# Designing an antibody against a bacterial DUF4160 protein

How does an antibody grip a surface that is partly greasy and partly charged? This site on a bacterial DUF4160 domain-containing protein spreads across helices, strands and loops, mixing aromatic rings with acids and bases. A binder has to cover the nonpolar parts without leaving polar groups stranded away from water.

The target sequence is: MPTVFRHLGFRFFFYANEGTPREPVHIHVDSAEGEAKFWMQPVIHVAYNDGYSARTLRQLHEIVEANRNRIERAWYDFFGN

The starting antibody Fv is: VH: QVQLVQSGAEVKKPGSSVKVSCKASGGIHAFDTYSWVRQAPGQGLEWMGWILFYVDFANYAQKFQGRVIITADESSNTAYMELNSLKSEDTAVYYCAKKDVIASKSPSSPHGGSRLIWGQGTMVTVSS VL: DIVLTQTPLSLPVSLGDQASISCRSSQSLLDDEGDNALHWYLQKPGQSPKLLIYKASNRESGVPDRFSGSGSGTDFTLKISRVEAEDLGVYFCSQQLHLGTLTFGAGTKLELK

Backbone model:
Amino acid sequence: MPTVFRHLGFRFFFYANEGTPREPVHIHVDSAEGEAKFWMQPVIHVAYNDGYSARTLRQLHEIVEANRNRIERAWYDFFGN
Amino acid sequence: QVQLVQSGAEVKKPGSSVKVSCKASGGIHAFDTYSWVRQAPGQGLEWMGWILFYVDFANYAQKFQGRVIITADESSNTAYMELNSLKSEDTAVYYCAKKDVIASKSPSSPHGGSRLIWGQGTMVTVSS
Amino acid sequence: DIVLTQTPLSLPVSLGDQASISCRSSQSLLDDEGDNALHWYLQKPGQSPKLLIYKASNRESGVPDRFSGSGSGTDFTLKISRVEAEDLGVYFCSQQLHLGTLTFGAGTKLELK
């Protein structure tokens, strides 16, 4: 499970096996509070949430937006185009 | 419990437009998606598109691209679907449906993150 | 696009019969969380659809245990162990595995012989 980056106690990562067939580009985030998944396309939005409050989800959405290019480059580097 | 309450039935002439509302009476999570689905008499369900309230972003089925506009007003917890250039084949019941994306995987909570909550439907009749 | 194919499209029964309805997906509905994004609904005349089974095999609250769902990946089955009059109507499967597109089977009409 490659970690893409860490920020403020959150770990942003991919699973090595992203479904069958491979899922569209996304990022997982976990912490002591919970876990979530964000779709990166067509706009960044929550795929699912377990444990995060609405306030934390807004914070995570902002972090994912700020790191969009890093996440997408890491995805395509890891899984290929 | 969230309920979706839709606007009343409408009778329209060909070439006109209709705008259907869908209000979430129990509150709304900004991260949920709201879909519009129609059902012509005696036919199956046809997805039209969805909206995400948080960013006011809509995505449309290819068949409806250019004719449908889906919008939202987060302050009133209401989604809207407008269908333009109506034809007789647009006669259908129009449903809004909400996907609950806030879900818990804990053993004490049902995992309902992919189920839909449906409005009561709005009959739109297009006749000359 | 993911296509859902239901069989049969019409299922005439007598009350007390078992009923079995198939839904096949053009691609796997298994997500990276290990869940199948396949759901079953019952629609009675003049009503909106009502959820019966979510994530292939989980009964929604208030759904009788005579309803069961099974399958994984591309092949899914809804079974009714003993059909009652209140079970008559149109059953359809649905999926929303990925971004935005919600897909439905054509429906199976459960009706009296």

Every structure and binding effect here is computed, and none of these binders has been made or tested. Antibody residues carry HC or LC for heavy or light chain and are numbered sequentially along each chain; residues without a prefix belong to the target. Each variant is built on and compared with the template, the best design so far.

1. What does HC F31D + HC S106L + LC E33Y do? It is predicted to be very harmful. In the template, HC F31 in CDR-H1 rests against V46, L57 and R58, LC E33 hydrogen-bonds to Y48, and HC S106 has no lasting contact. Aspartate is a poor substitute for a ring on a largely greasy patch, but the variant cannot be placed reliably, so that explanation is tentative.

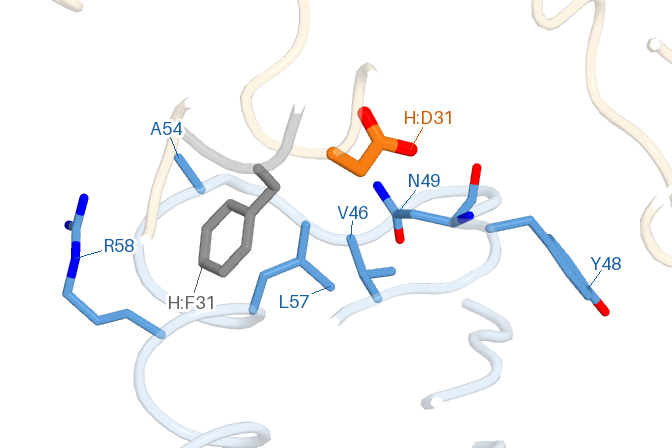
HC F31D near V46, L57 and R58, with the old side chain gray, the new one orange and target residues blue. Only one of the repeated predictions is pictured each time, with dashes for its possible hydrogen bonds; the discussion ignores those that don't recur across predictions.

2. How does HC V55K + HC K105S fare? The pair is predicted to improve binding, and it becomes the template. In CDR-H2, HC V55 only grazes V43 and H61, whereas the longer, positive lysine forms a salt bridge with E65 on the target helix. HC 105 makes no steady contact in either form. The bridge is the likeliest explanation, though HC K99 also gains a hydrogen bond to the A47 backbone.

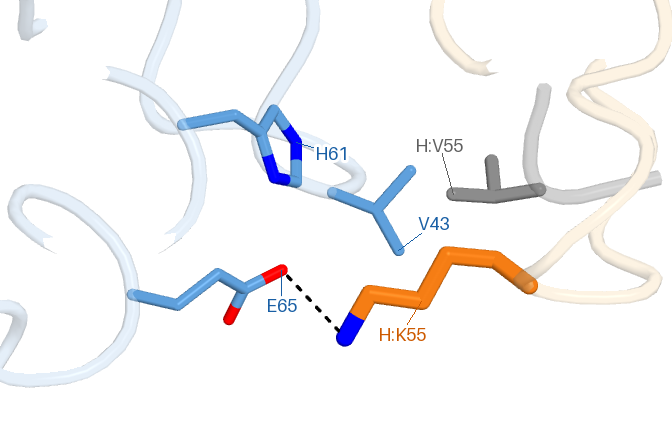
HC V55K with V43, H61 and E65.

3. What about HC P110S + HC H111F, in CDR-H3? Binding is predicted to be severely impaired. HC H111 lies against Y48 and D50, but the phenylalanine sits on H45 and pairs backbone to backbone with A47. The new serine brushes A47 and Y48, and HC G112 loses its backbone bond to N49. The loop seems to have slid along the target strand into a poorer fit.

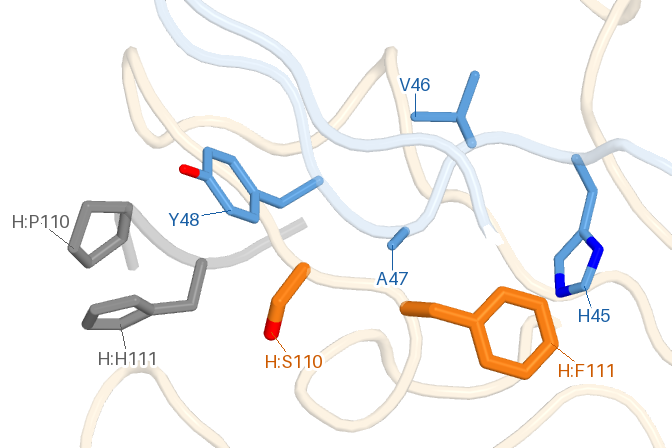
HC P110S + HC H111F near H45, A47 and Y48, with the old binder laid onto the new pose.

4. Is there room for HC G113D + LC K55L? The prediction is strongly harmful, and no dependable pose emerges. Originally HC G113 just reaches A47, and LC K55 in CDR-L2 just reaches Y48. Such light contacts do not explain the result, although losing glycine's flexibility might disturb CDR-H3.

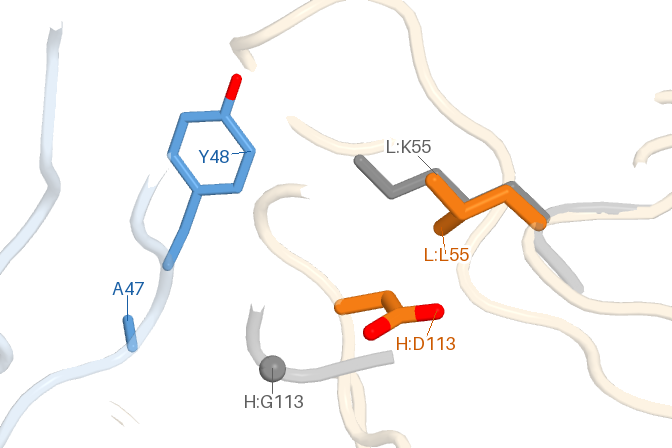
HC G113D + LC K55L near A47 and Y48, with the variant laid onto the template's pose.

5. How does CDR-L3 take LC L97I + LC L99V? These conservative changes are predicted to impair binding. LC 97 skims W39 either way. LC L99 covers P24 and W39 and makes a backbone hydrogen bond to H45; valine touches W39 and H45 but loses P24 and that bond. HC W50 also leaves P42, and HC F57 leaves V43, suggesting that the shorter, branched side chain seats this region differently.

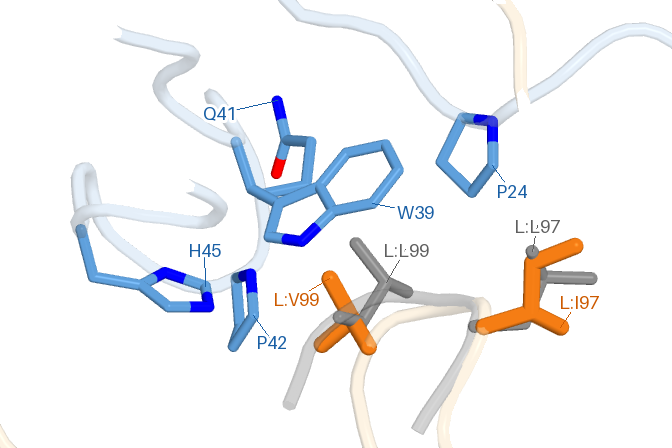
LC L97I + LC L99V among P24, W39, Q41, P42 and H45.

6. What comes of HC V101I + HC A103G + LC L99Q? The set is predicted to be harmless but no better, so the template stays. Isoleucine at HC 101 keeps valine's contact with V46 and backbone bond to N49, while HC 103 gives up a faint touch on N49. LC Q99 still covers P24 and W39, and trades the H45 bond for one to the Q41 backbone, apparently an even exchange.

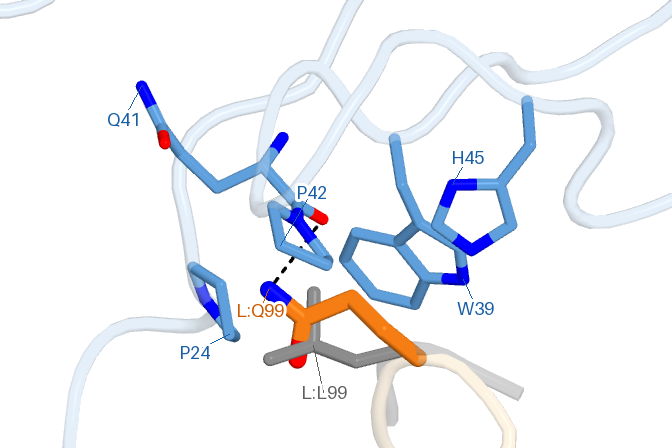
LC L99Q with P24, W39, Q41 and H45.

7. And HC Y34V + HC A103G + LC L99Q? This combination is predicted to be harmful. LC Q99 again bonds to Q41, and neither HC 34 nor HC G103 holds a target contact. However, the bonds from HC G112 to N49 and from LC E33 to H28 disappear. Since variant 6 tolerates the two shared changes, HC Y34V is the suspect, perhaps because the tyrosine supports the loops from within.

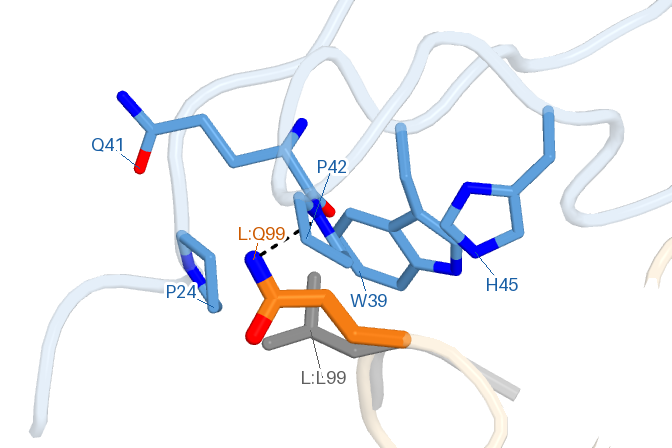
LC L99Q beside P24, W39, Q41 and H45.

8. What happens with HC H111D + LC E33R? Predicted binding is essentially unchanged. In CDR-L1, LC E33 hydrogen-bonds to H28 but sits near the like-charged E35. Arginine keeps the packing on Y15 and Y48, bonds to Y48 instead of H28, and forms a salt bridge with D50. Meanwhile, HC D111 largely gives up histidine's contact with Y48 and D50, so gains and losses may cancel.

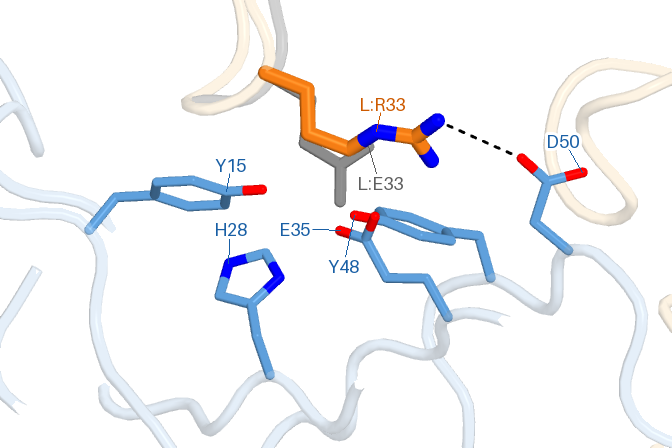
LC E33R among Y15, H28, E35, Y48 and D50.

9. Where does HC P110G + LC E33R + LC L99G lead? It is predicted to be harmless, with no gain worth keeping. LC R33 now bridges both E35 and D50, and HC G110 comes within faint reach of D50. LC G99 loses leucine's cover of P24 and retains only a trace of contact with W39. Better charge pairing may be paying for lost packing.

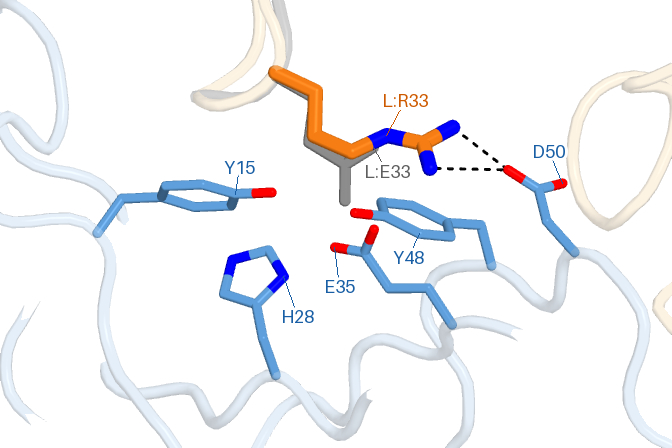
LC E33R with E35, Y48 and D50.

10. What is the effect of HC F57I + HC G112W + LC E33L? It is predicted to impair binding badly, leaving no trustworthy pose. The changes remove a ring from P42 and V43, add bulk where HC G112 pairs with the N49 backbone, and take away the group on LC E33 that bonds to H28. Any of them could be responsible.

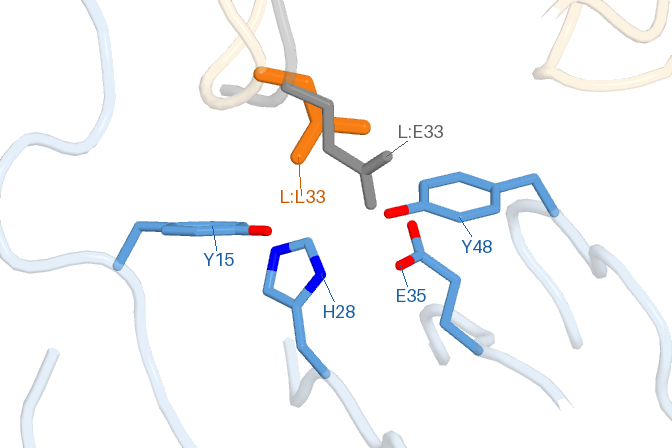
LC E33L near Y15, H28, E35 and Y48.

11. How about HC H29K + HC N59D + LC L97I? A large impairment is predicted, and the binding geometry is unresolved. In the template, HC H29 has no steady contact, HC N59 leans on P42, and LC L97 skims W39. A charge against nonpolar proline could be costly, but these contacts cannot settle the cause.

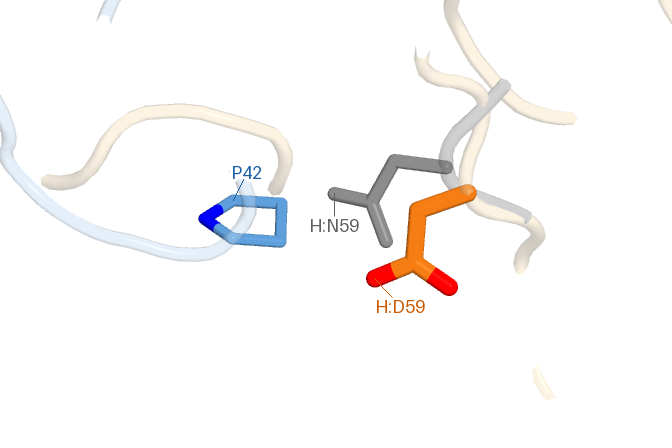
HC N59D beside P42, with the variant laid onto the template's pose.

12. What follows from HC G112V + LC D32I? The pair is predicted to be harmful. Despite lying near the acidic E18 and E23, LC D32 hydrogen-bonds to H26 and H28 and forms a salt bridge with K37. Isoleucine packs against the surrounding loop but cannot make those polar links, and LC E33 takes over the K37 bridge. HC V112 also loses the backbone bond to N49, so the blame may be shared.

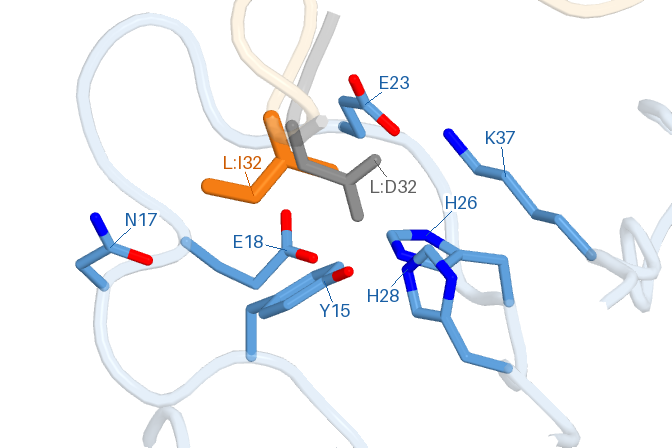
LC D32I among Y15, E18, E23, H26, H28 and K37.

13. What does HC G113D + LC D32G bring? It is predicted to impair binding. LC G32 keeps only its backbone bond to E23, and LC E33 ends up near the negative E18 and E23. HC D113 loses glycine's slight touch on A47, and HC G112 lets go of N49. The vacated polar pocket is a plausible cause, though CDR-H3 is disturbed too.

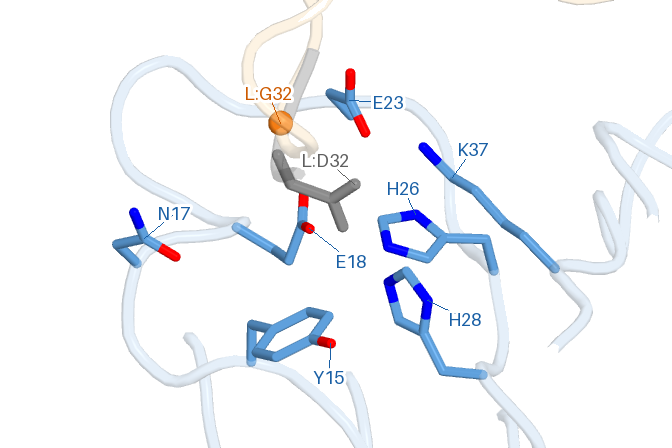
LC D32G near E18, E23, H26, H28 and K37.

14. How does HC G112H + LC D32S compare? Here too the predicted effect is harmful. Serine hydrogen-bonds to E23, H28 and K37, but lacks aspartate's charge and its bond to H26. HC H112 grazes A47 and Y48 without pairing with N49. LC D32 looks hard to replace, with the caveat that every substitution there accompanies the loss of a CDR-H3 glycine.

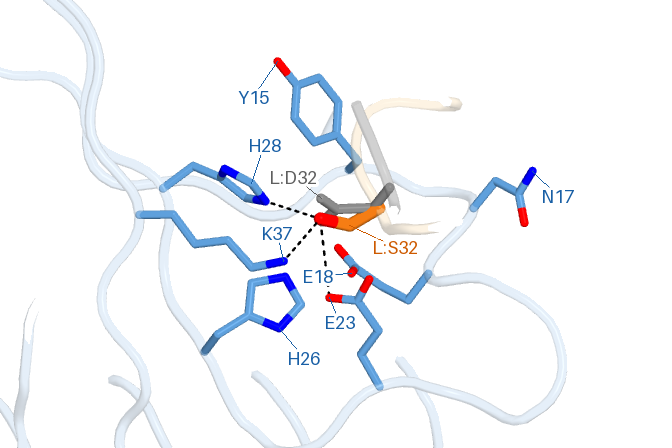
LC D32S with E23, H26, H28 and K37.

15. What about HC A30D + HC Y54H, facing the helix? The changes are predicted to impair binding. HC D30 turns alanine's faint contact with R58 into a salt bridge. But where HC Y54 presses on H61 and hydrogen-bonds to it, the smaller histidine hardly reaches. The new bridge apparently does not make up for the lost tyrosine.

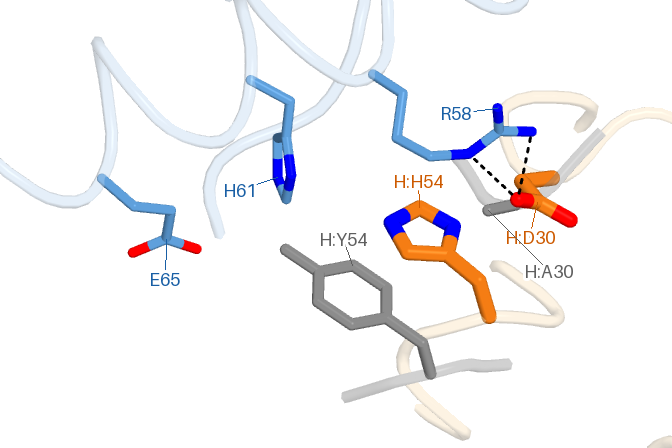
HC A30D + HC Y54H with R58, H61 and E65.

16. What results from HC Y54F + HC K55T? It is predicted to be very harmful, and the complex cannot be modelled with any certainty. Phenylalanine lacks the hydroxyl that HC Y54 offers H61, and threonine cannot form the salt bridge that HC K55 makes with E65. Losing both polar links may loosen CDR-H2 from the helix.

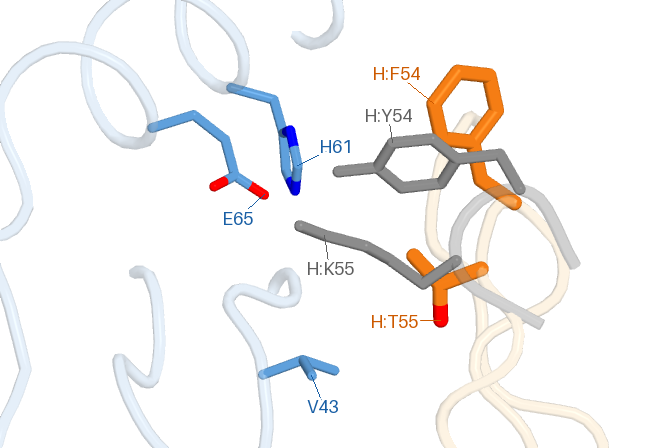
HC Y54F + HC K55T near V43, H61 and E65, with the variant laid onto the template's pose.

17. How does HC L52Y + LC H98Y turn out? It is predicted to be helpful and takes over as the template. HC L52 only skims V43, I44 and H45. Tyrosine lies against H45 and H61 and hydrogen-bonds to H61 and the V46 backbone, spanning strand and helix. LC 98 covers P24 and W39 before and after, so HC Y52 is the more likely contributor. The improvement comes despite losing the bond between HC G112 and N49.

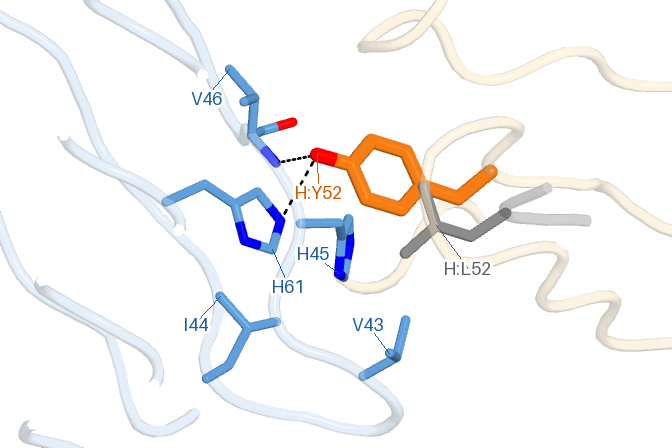
HC L52Y with V43, I44, H45, V46 and H61.

18. What does HC A103G + LC Y98N + LC L99Q do? Binding is predicted to improve, and all three changes are kept. LC N98 stays on P24 but releases W39. LC Q99, replacing a leucine that here covers only P24, adds W39 and a hydrogen bond to the Q41 backbone. HC 103 has no steady contact either way. HC A103G + LC L99Q brings no gain in variants 6 and 7, so the benefit probably depends on context, perhaps room left by the smaller LC N98.

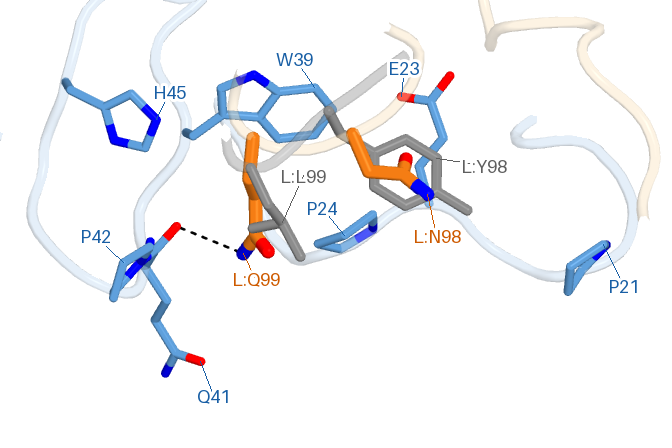
LC Y98N + LC L99Q with P24, W39, Q41 and H45.

Variant 18 is the best design overall and is predicted to bind far better than the start. It carries HC L52Y + HC V55K + HC A103G + HC K105S + LC H98N + LC L99Q.

Its sequence is: VH: QVQLVQSGAEVKKPGSSVKVSCKASGGIHAFDTYSWVRQAPGQGLEWMGWIYFYKDFANYAQKFQGRVIITADESSNTAYMELNSLKSEDTAVYYCAKKDVIGSSSPSSPHGGSRLIWGQGTMVTVSS VL: DIVLTQTPLSLPVSLGDQASISCRSSQSLLDDEGDNALHWYLQKPGQSPKLLIYKASNRESGVPDRFSGSGSGTDFTLKISRVEAEDLGVYFCSQQLNQGTLTFGAGTKLELK

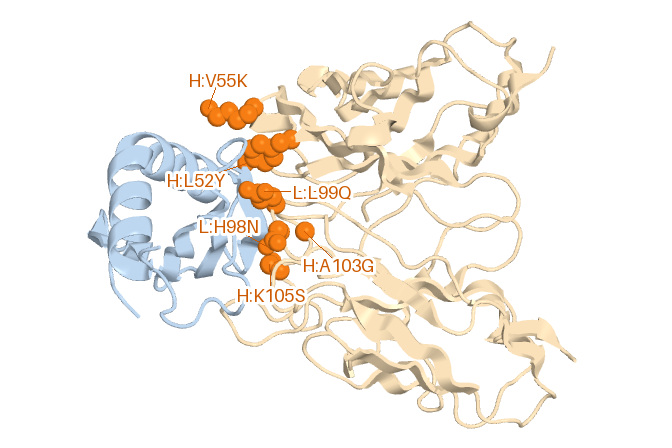
The final complex, with the target pale blue, the binder pale orange and side chains that differ from the start as orange spheres.

So what does this target want? Along the helix, the predictions favor tyrosines at HC 52 and HC 54 around H61, and a lysine at HC 55 to pair with E65. They favor nonpolar cover nearby: HC F31 on V46 and L57, HC I102 on A54 and L57, and the rings of HC W50 and HC F57 around P42. HC 101 suits valine or isoleucine against V46.

On the light chain, they favor aspartate at LC 32 for H26, H28 and K37, while LC 33 accommodates a long side chain of either charge beside Y48. At LC 99, glutamine paired with LC N98 covers P24 and W39 while bonding to Q41.

The modelled results argue against shrinking the aromatic residues, stripping polar groups from CDR-H2 or LC 32, and replacing the glycines at HC 112 and HC 113. Because the changes come in groups, these preferences are inferences. An added salt bridge is no guarantee either: the predictions favor it when the existing packing survives.